# An antibody Fv against the Sm D3 protein of Peronosporaceae

The starting design is an antibody Fv that sits across the β-strands and adjoining loops of small nuclear ribonucleoprotein Sm D3 from Peronosporaceae. All structures and binding effects here are computed predictions, not measurements.

Target sequence: VGIPTILLHDGEGTIVSIEMKTGETYRGLLDETEDNMNCVMRDAVRTDMNGNTTQVEQVYLRGSQILFIVFPD

Starting design: VH: QVQLVESGGGVVQPGRSLRLSCAASGFTFSESDLHWVRQAPGKGLEWVAVIRAVYGRESYIESVKGRFTISRDNSKNTLYLQMNSLRVEDTAVYYCALQGRSGSQGFANWGQGTLVTVSS VL: DVVMTQSPLSLAVTLGQPASISCRSTQSLQIRPGLSYLNWFQQRPGQSPRRLIYKASIRASGVPDRFSGSESGTDFTLKISRVEAEDVGLYYCMQSLKYPYTFGQGTKVEIK

The prefixes H: and L: mark the binder's heavy and light chains, and unprefixed residues belong to the target. Numbering is sequential along each chain and follows no antibody scheme.

The binding surface is largely acidic. H:Arg52 forms a salt bridge with Asp43, L:Arg32 with Glu34 and L:Lys55 with Glu32, while H:Asp33 pairs with the basic Arg42. In CDR-H3, H:Ser102 and H:Ser104 hydrogen-bond to Glu32, and the H:Gly103 backbone to Asp31. In CDR-H2, H:Val54 rests against Ile15 and Leu29, and H:Arg57 against Gln55.

L:Ile31 of CDR-L1 covers a patch formed by Val40, Gln58, Val59 and Tyr60. Beside it, L:Tyr37 leans on Gln58, and the backbones of L:Ser96 and L:Tyr99 in CDR-L3 hydrogen-bond to Gln58 and Glu57, respectively. This is the first working design, against which a variant is compared until a better one replaces it.

## Round 1: H:p.Gly100Tyr/H:p.Gly103Lys

Replacing these CDR-H3 glycines with tyrosine and lysine is predicted to diminish binding greatly, so the working design stays. Beforehand, H:Gly100 has no persistent target contact and H:Gly103 bonds to Asp31 through its backbone. The variant cannot be placed reliably. Glycine permits tight turns and close approach, so the added side chains may distort the loop.

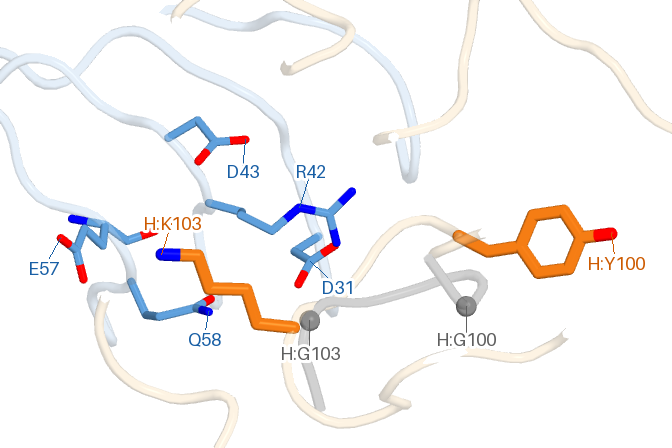
H:p.Gly100Tyr/H:p.Gly103Lys is overlaid on the earlier pose near Asp31, Arg42 and Gln58, with old side chains gray, new ones orange and target residues blue. The close-ups each come from a single predicted structure, whose polar contacts are dashed; the discussion ignores those that don't recur across predictions.

## Round 2: H:p.Arg57Lys/L:p.Ile31Phe/L:p.Leu97Gly

This combination of lysine, phenylalanine and glycine is computed to be highly unfavorable and is discarded. In the working design, H:Arg57 lies against Gln55, L:Ile31 covers the Val40 patch, and L:Leu97 grazes Glu57 and Gln58. No dependable pose emerges afterward. A rigid ring might crowd the patch, or glycine might loosen CDR-L3, but the effects cannot be separated.

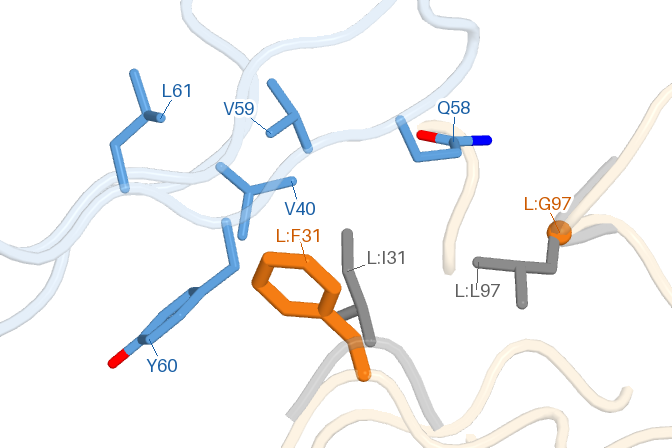
L:p.Ile31Phe/L:p.Leu97Gly is overlaid on the earlier pose beside Val40, Gln58, Val59 and Tyr60.

## Round 3: H:p.Ser102Arg/H:p.Gly103Ser

The modelled interface deteriorates with arginine and serine in CDR-H3, and neither is kept. H:Arg102 still lies against Glu32 but trades serine's hydrogen bond for a salt bridge to Glu12. H:Ser103 retains the backbone bond to Asp31 and adds hydrogen bonds to Asp31 and Arg42, while H:Arg57 gains contact with Asp43.

Across the interface, however, L:Ile31 leaves Val59, and both L:Tyr37 and L:Ser96 lose Gln58. The heavy chain's gains appear to come at the expense of the light chain's seating.

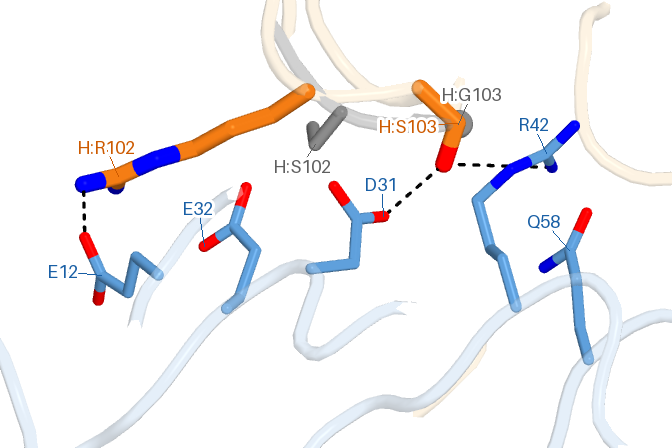
H:p.Ser102Arg/H:p.Gly103Ser is shown with Glu12, Asp31, Glu32 and Arg42.

## Round 4: H:p.Asp33Ser/H:p.Val54Gly/L:p.Leu35Gln

Together these substitutions are predicted to diminish binding sharply, and they are dropped. Serine removes the charge that H:Asp33 offers Arg42, and glycine removes the side chain that H:Val54 sets against Ile15 and Leu29. L:Leu35 only brushes Glu32 and Val40. The variant's placement is uncertain, plausibly because it gives up charge pairing and nonpolar contact at once.

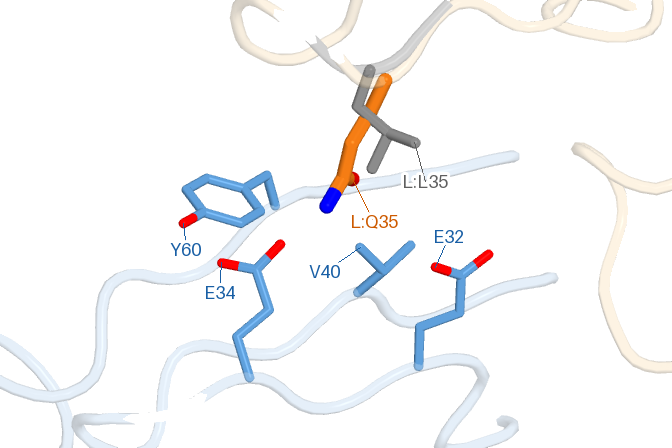
L:p.Leu35Gln is overlaid on the earlier pose near Glu32, Glu34, Val40 and Tyr60.

## Round 5: H:p.Tyr55Trp/H:p.Gln99Lys

Tryptophan in CDR-H2 with lysine in CDR-H3 is computed to be strongly unfavorable, leaving the working design unchanged. H:Tyr55 skims the surface around Ile15, Arg27 and Asp43, and H:Gln99 just reaches Arg42. The variant has no reliable pose. Lysine could repel Arg42, although this pair alone cannot show which substitution is responsible.

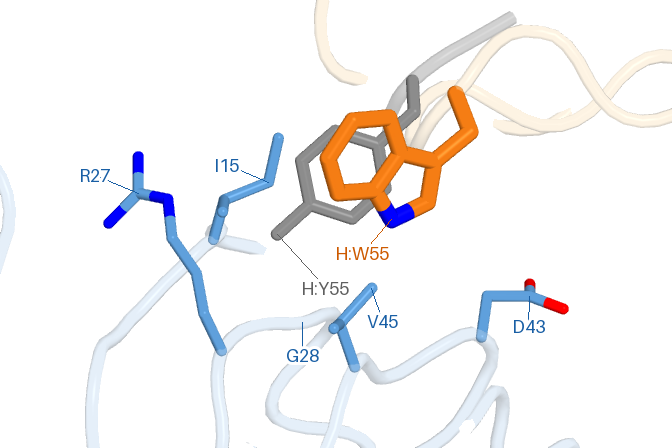
H:p.Tyr55Trp is shown with Ile15, Arg27, Gly28, Asp43 and Val45.

## Round 6: H:p.Ser102Ile/L:p.Ile31Leu

With isoleucine in CDR-H3 and leucine in CDR-L1, the modelled interface improves, and both enter the working design. H:Ile102 stays against Glu32 without serine's hydrogen bond, which suggests that bond is dispensable. L:Leu31 meets Val40, Gln58, Val59 and Tyr60 just as isoleucine does. Its different branching may fit better, but the contacts neither explain the gain nor assign it to one substitution.

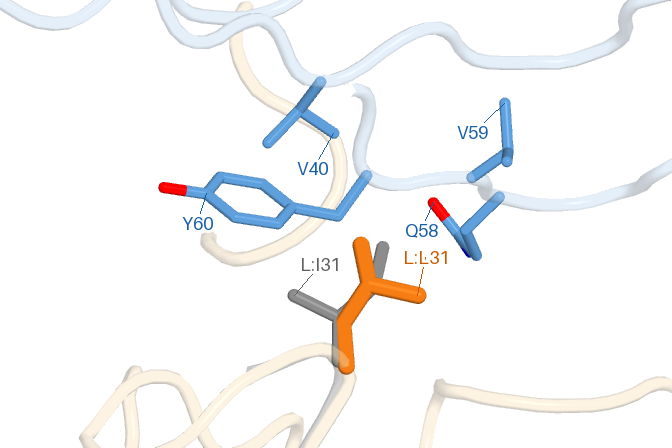
L:p.Ile31Leu is shown with Val40, Gln58, Val59 and Tyr60.

## Round 7: H:p.Tyr55Phe/H:p.Arg101Lys/H:p.Ser104Thr

These chemically conservative substitutions are predicted to diminish binding greatly and are not adopted. The pose shifts. Where H:Tyr55 brushes Ile15 and Arg27, H:Phe55 lies on a different surface that includes Glu32, Glu34, Val40 and Tyr60. H:Lys101 gains a backbone bond to Arg42, which arginine only grazes, and H:Thr104 exchanges the Glu32 hydrogen bond for faint contact with Asp43. H:Ile102 also leaves Glu32, and L:Ser96 loses Gln58. Small changes in polar groups and shape seem able, together, to reposition the binder.

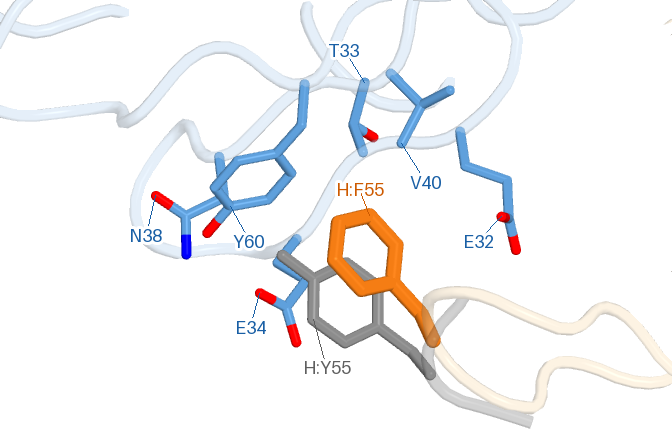
H:p.Tyr55Phe is shown near Glu32, Glu34, Val40 and Tyr60, with the old binder overlaid on the new pose.

## Round 8: L:p.Arg32Tyr/L:p.Ser96His

The modelled interface deteriorates severely with this light-chain pair, which is set aside. L:Arg32 bridges to Glu34 and rests on Tyr60, while the L:Ser96 backbone bonds to Gln58. New contacts cannot be assigned with confidence. Tyrosine cannot replace the positive charge facing Glu34, a likely cost, and histidine may crowd CDR-L3.

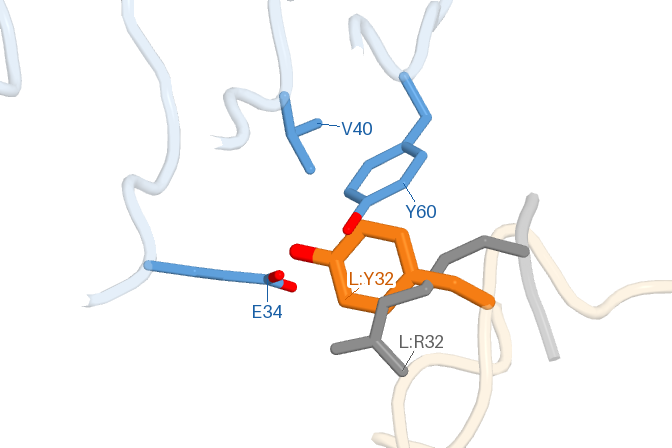
L:p.Arg32Tyr is overlaid on the earlier pose beside Glu34, Val40 and Tyr60.

## Round 9: H:p.Val54Phe/L:p.Arg32Gly

Phenylalanine in CDR-H2 with glycine in CDR-L1 is computed to be very unfavorable, and the working design stands. H:Val54 now sits against Ile15 and Asp43, where a ring may be too large. Glycine removes the side chain through which L:Arg32 engages Glu34 and Tyr60. Either change could account for the lack of a well-defined pose.

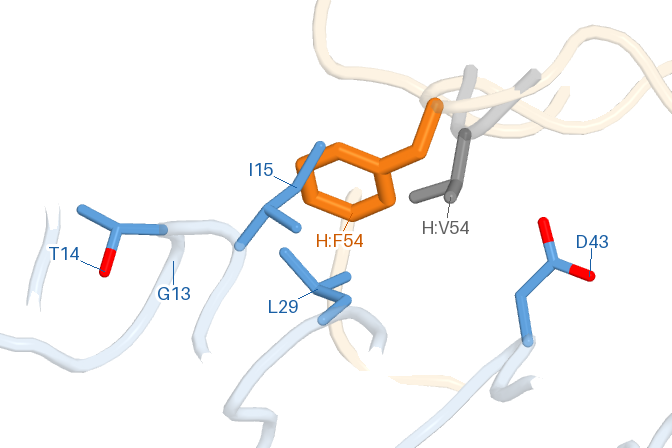
H:p.Val54Phe is overlaid on the earlier pose near Ile15, Leu29 and Asp43.

## Round 10: H:p.Val54Phe/L:p.Leu31Ile/L:p.Arg32Ser

The same phenylalanine, now with isoleucine and serine in CDR-L1, is predicted to diminish binding steeply, and the set is rejected. The pose is again unresolved. Isoleucine covers the Val40 patch in the starting design, so its return seems the least likely cause. Added bulk beside Ile15 and loss of the Glu34 salt bridge remain confounded, as in round 9.

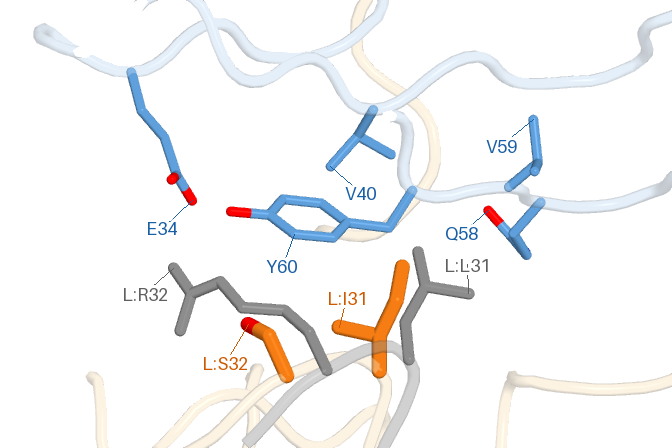
L:p.Leu31Ile/L:p.Arg32Ser is overlaid on the earlier pose with Glu34, Val40, Gln58 and Tyr60.

## Round 11: H:p.Ser104Arg/L:p.Leu35Phe/L:p.Leu97Tyr

Enlarging these three side chains is computed to be highly unfavorable, and none is retained. H:Ser104 hydrogen-bonds to Glu32, while L:Leu35 lightly touches Glu32 and Val40, and L:Leu97 Glu57 and Gln58. Arginine might seem a natural partner for glutamate, yet no credible pose results. The combined bulk may outweigh any attraction.

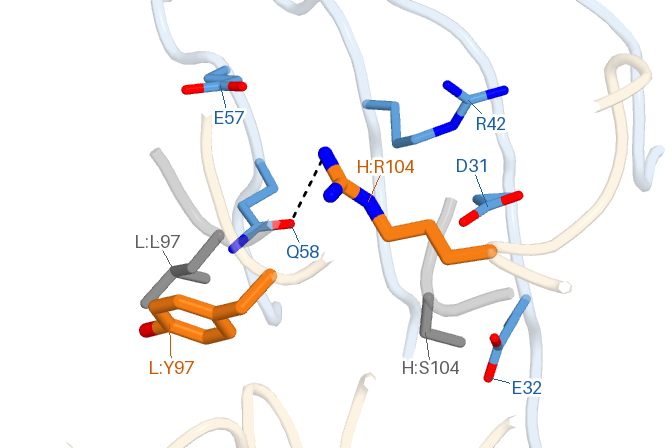
H:p.Ser104Arg/L:p.Leu97Tyr is shown with Asp31, Glu32, Arg42, Glu57 and Gln58.

## Round 12: H:p.Val54Asn/H:p.Arg57Tyr/H:p.Gly103Leu

Under these heavy-chain substitutions the modelled interface deteriorates sharply, so the working design is kept. There, H:Val54 meets Ile15 and Asp43, H:Arg57 bonds to the Asp43 backbone and lies along Gln55, and H:Gly103 bonds to Asp31. With the variant's position in doubt, explanations are tentative: polar asparagine may suit Ile15 poorly, and leucine may obstruct the approach to Asp31.

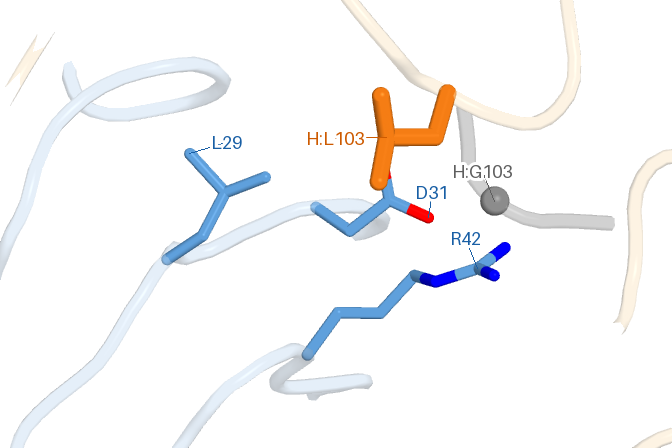
H:p.Gly103Leu is shown with Leu29, Asp31 and Arg42.

## Round 13: H:p.Arg101Gly/L:p.Lys98Asn

Exchanging these basic residues for neutral ones is predicted to diminish binding greatly, and the pair is discarded. H:Arg101 only skirts Glu12, Asp31 and Arg42, and L:Lys98 hardly reaches Glu57, so direct contacts do not explain why the variant lacks a dependable pose. Longer-range attraction to the acidic surface may matter, or glycine may make CDR-H3 too flexible.

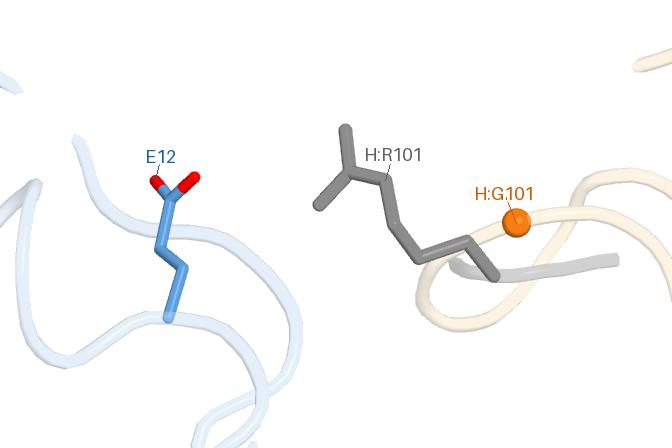
H:p.Arg101Gly is shown with Glu12.

## Round 14: H:p.Tyr55Trp/H:p.Ile102His/L:p.Leu97Phe

This set of aromatic side chains is predicted to boost binding and is carried into the working design. H:Trp55 settles against Ile15 and Arg27, which tyrosine only brushes, and hydrogen-bonds to the Asp43 backbone. H:His102 keeps the Glu32 contact and bonds to both the side chain and backbone of Asp31. L:Phe97 turns a marginal contact into a backbone bond to Gln58, as L:Ser96 loses its own.

Indole and imidazole both combine a flat surface with hydrogen-bonding capacity, which plausibly suits these partly polar sites, though no substitution is isolated. The same tryptophan appears in round 5, suggesting that the loss there reflects H:Lys99 or the different background.

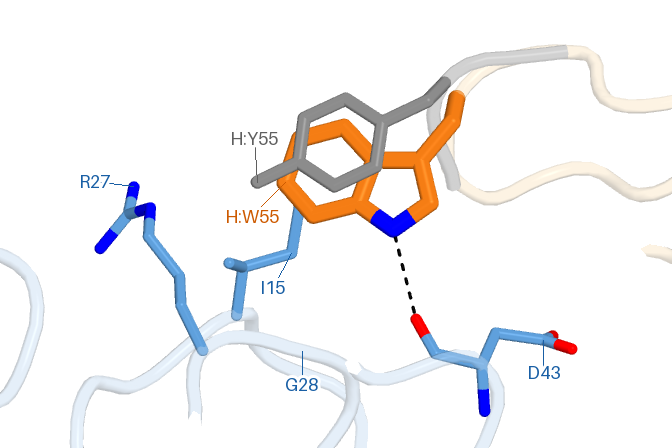
H:p.Tyr55Trp is shown with Ile15, Arg27, Gly28 and Asp43.

## Round 15: H:p.Arg57Tyr/H:p.Gly103Tyr/L:p.Leu31Asp

Introducing two tyrosines and an aspartate is computed to be strongly unfavorable, and the working design is unchanged. H:Tyr57 contacts Asp43 in place of Gln55. H:Tyr103 keeps the Asp31 backbone bond and presses on Asp31 and Arg42, while H:Asp33 loses its Arg42 salt bridge and H:Val54 leaves Leu29. L:Asp31 bonds to Gln58 and touches Tyr60 but abandons Val40 and Val59.

H:Trp55 gains Gly28, H:His102 gains Glu12, and H:Asp33 escapes the like charge of Asp43. These changes apparently cannot repay the lost salt bridge and nonpolar cover.

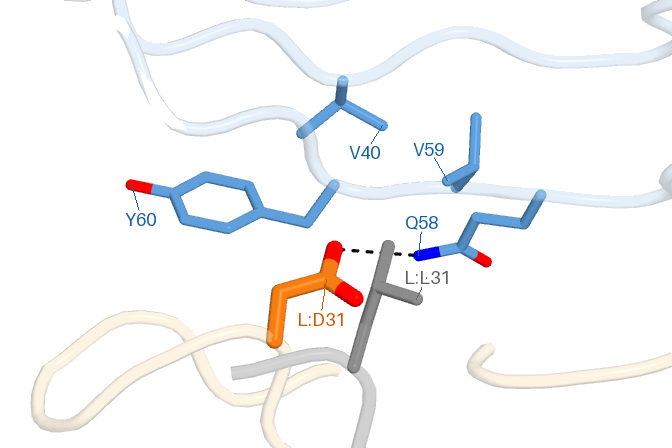
L:p.Leu31Asp is shown with Val40, Gln58, Val59 and Tyr60.

## The resulting design: H:p.Tyr55Trp/H:p.Ser102His/L:p.Ile31Leu/L:p.Leu97Phe

The best design overall comes from round 14 and retains L:Leu31 from round 6. It is computed to be far more favorable than the start, and its interface is predicted with confidence.

Final design: VH: QVQLVESGGGVVQPGRSLRLSCAASGFTFSESDLHWVRQAPGKGLEWVAVIRAVWGRESYIESVKGRFTISRDNSKNTLYLQMNSLRVEDTAVYYCALQGRHGSQGFANWGQGTLVTVSS VL: DVVMTQSPLSLAVTLGQPASISCRSTQSLQLRPGLSYLNWFQQRPGQSPRRLIYKASIRASGVPDRFSGSESGTDFTLKISRVEAEDVGLYYCMQSFKYPYTFGQGTKVEIK

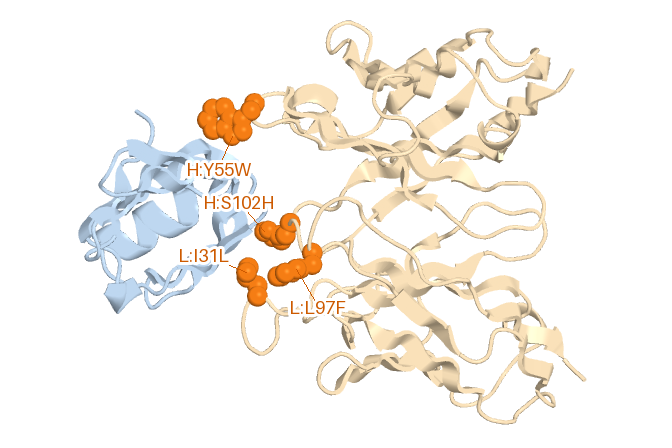
The whole final complex shows the target in pale blue and the binder in pale orange, with side chains that differ from the start as orange spheres.

## What Sm D3 asks of a binder

Because every round combines substitutions, preferences at single positions are inferences. The predictions favor positive charges facing the target's acids: H:Arg52 at Asp43, H:Arg101 at Glu12 and L:Arg32 at Glu34 all form salt bridges in the final model. H:Asp33 supplies the opposite charge for Arg42, despite lying close to Asp43.

They also favor medium aliphatic side chains on the nonpolar patches, with L:Leu31 over Val40, Val59 and Tyr60, and H:Val54 against Leu29. Rings that can hydrogen-bond, H:Trp55 and H:His102, are favored in company with L:Phe97. Small residues, H:Gly103 and H:Ser104, serve Asp31 and Glu32, while H:Arg57 bonds to Gln55 and the CDR-L3 backbone holds Glu57 and Gln58.

The predictions disfavor combinations that remove basic residues, replace H:Gly103, change the size or polarity of H:Val54, or put a charge or ring in place of L:Leu31. Above all, they favor new contacts that leave both chains seated.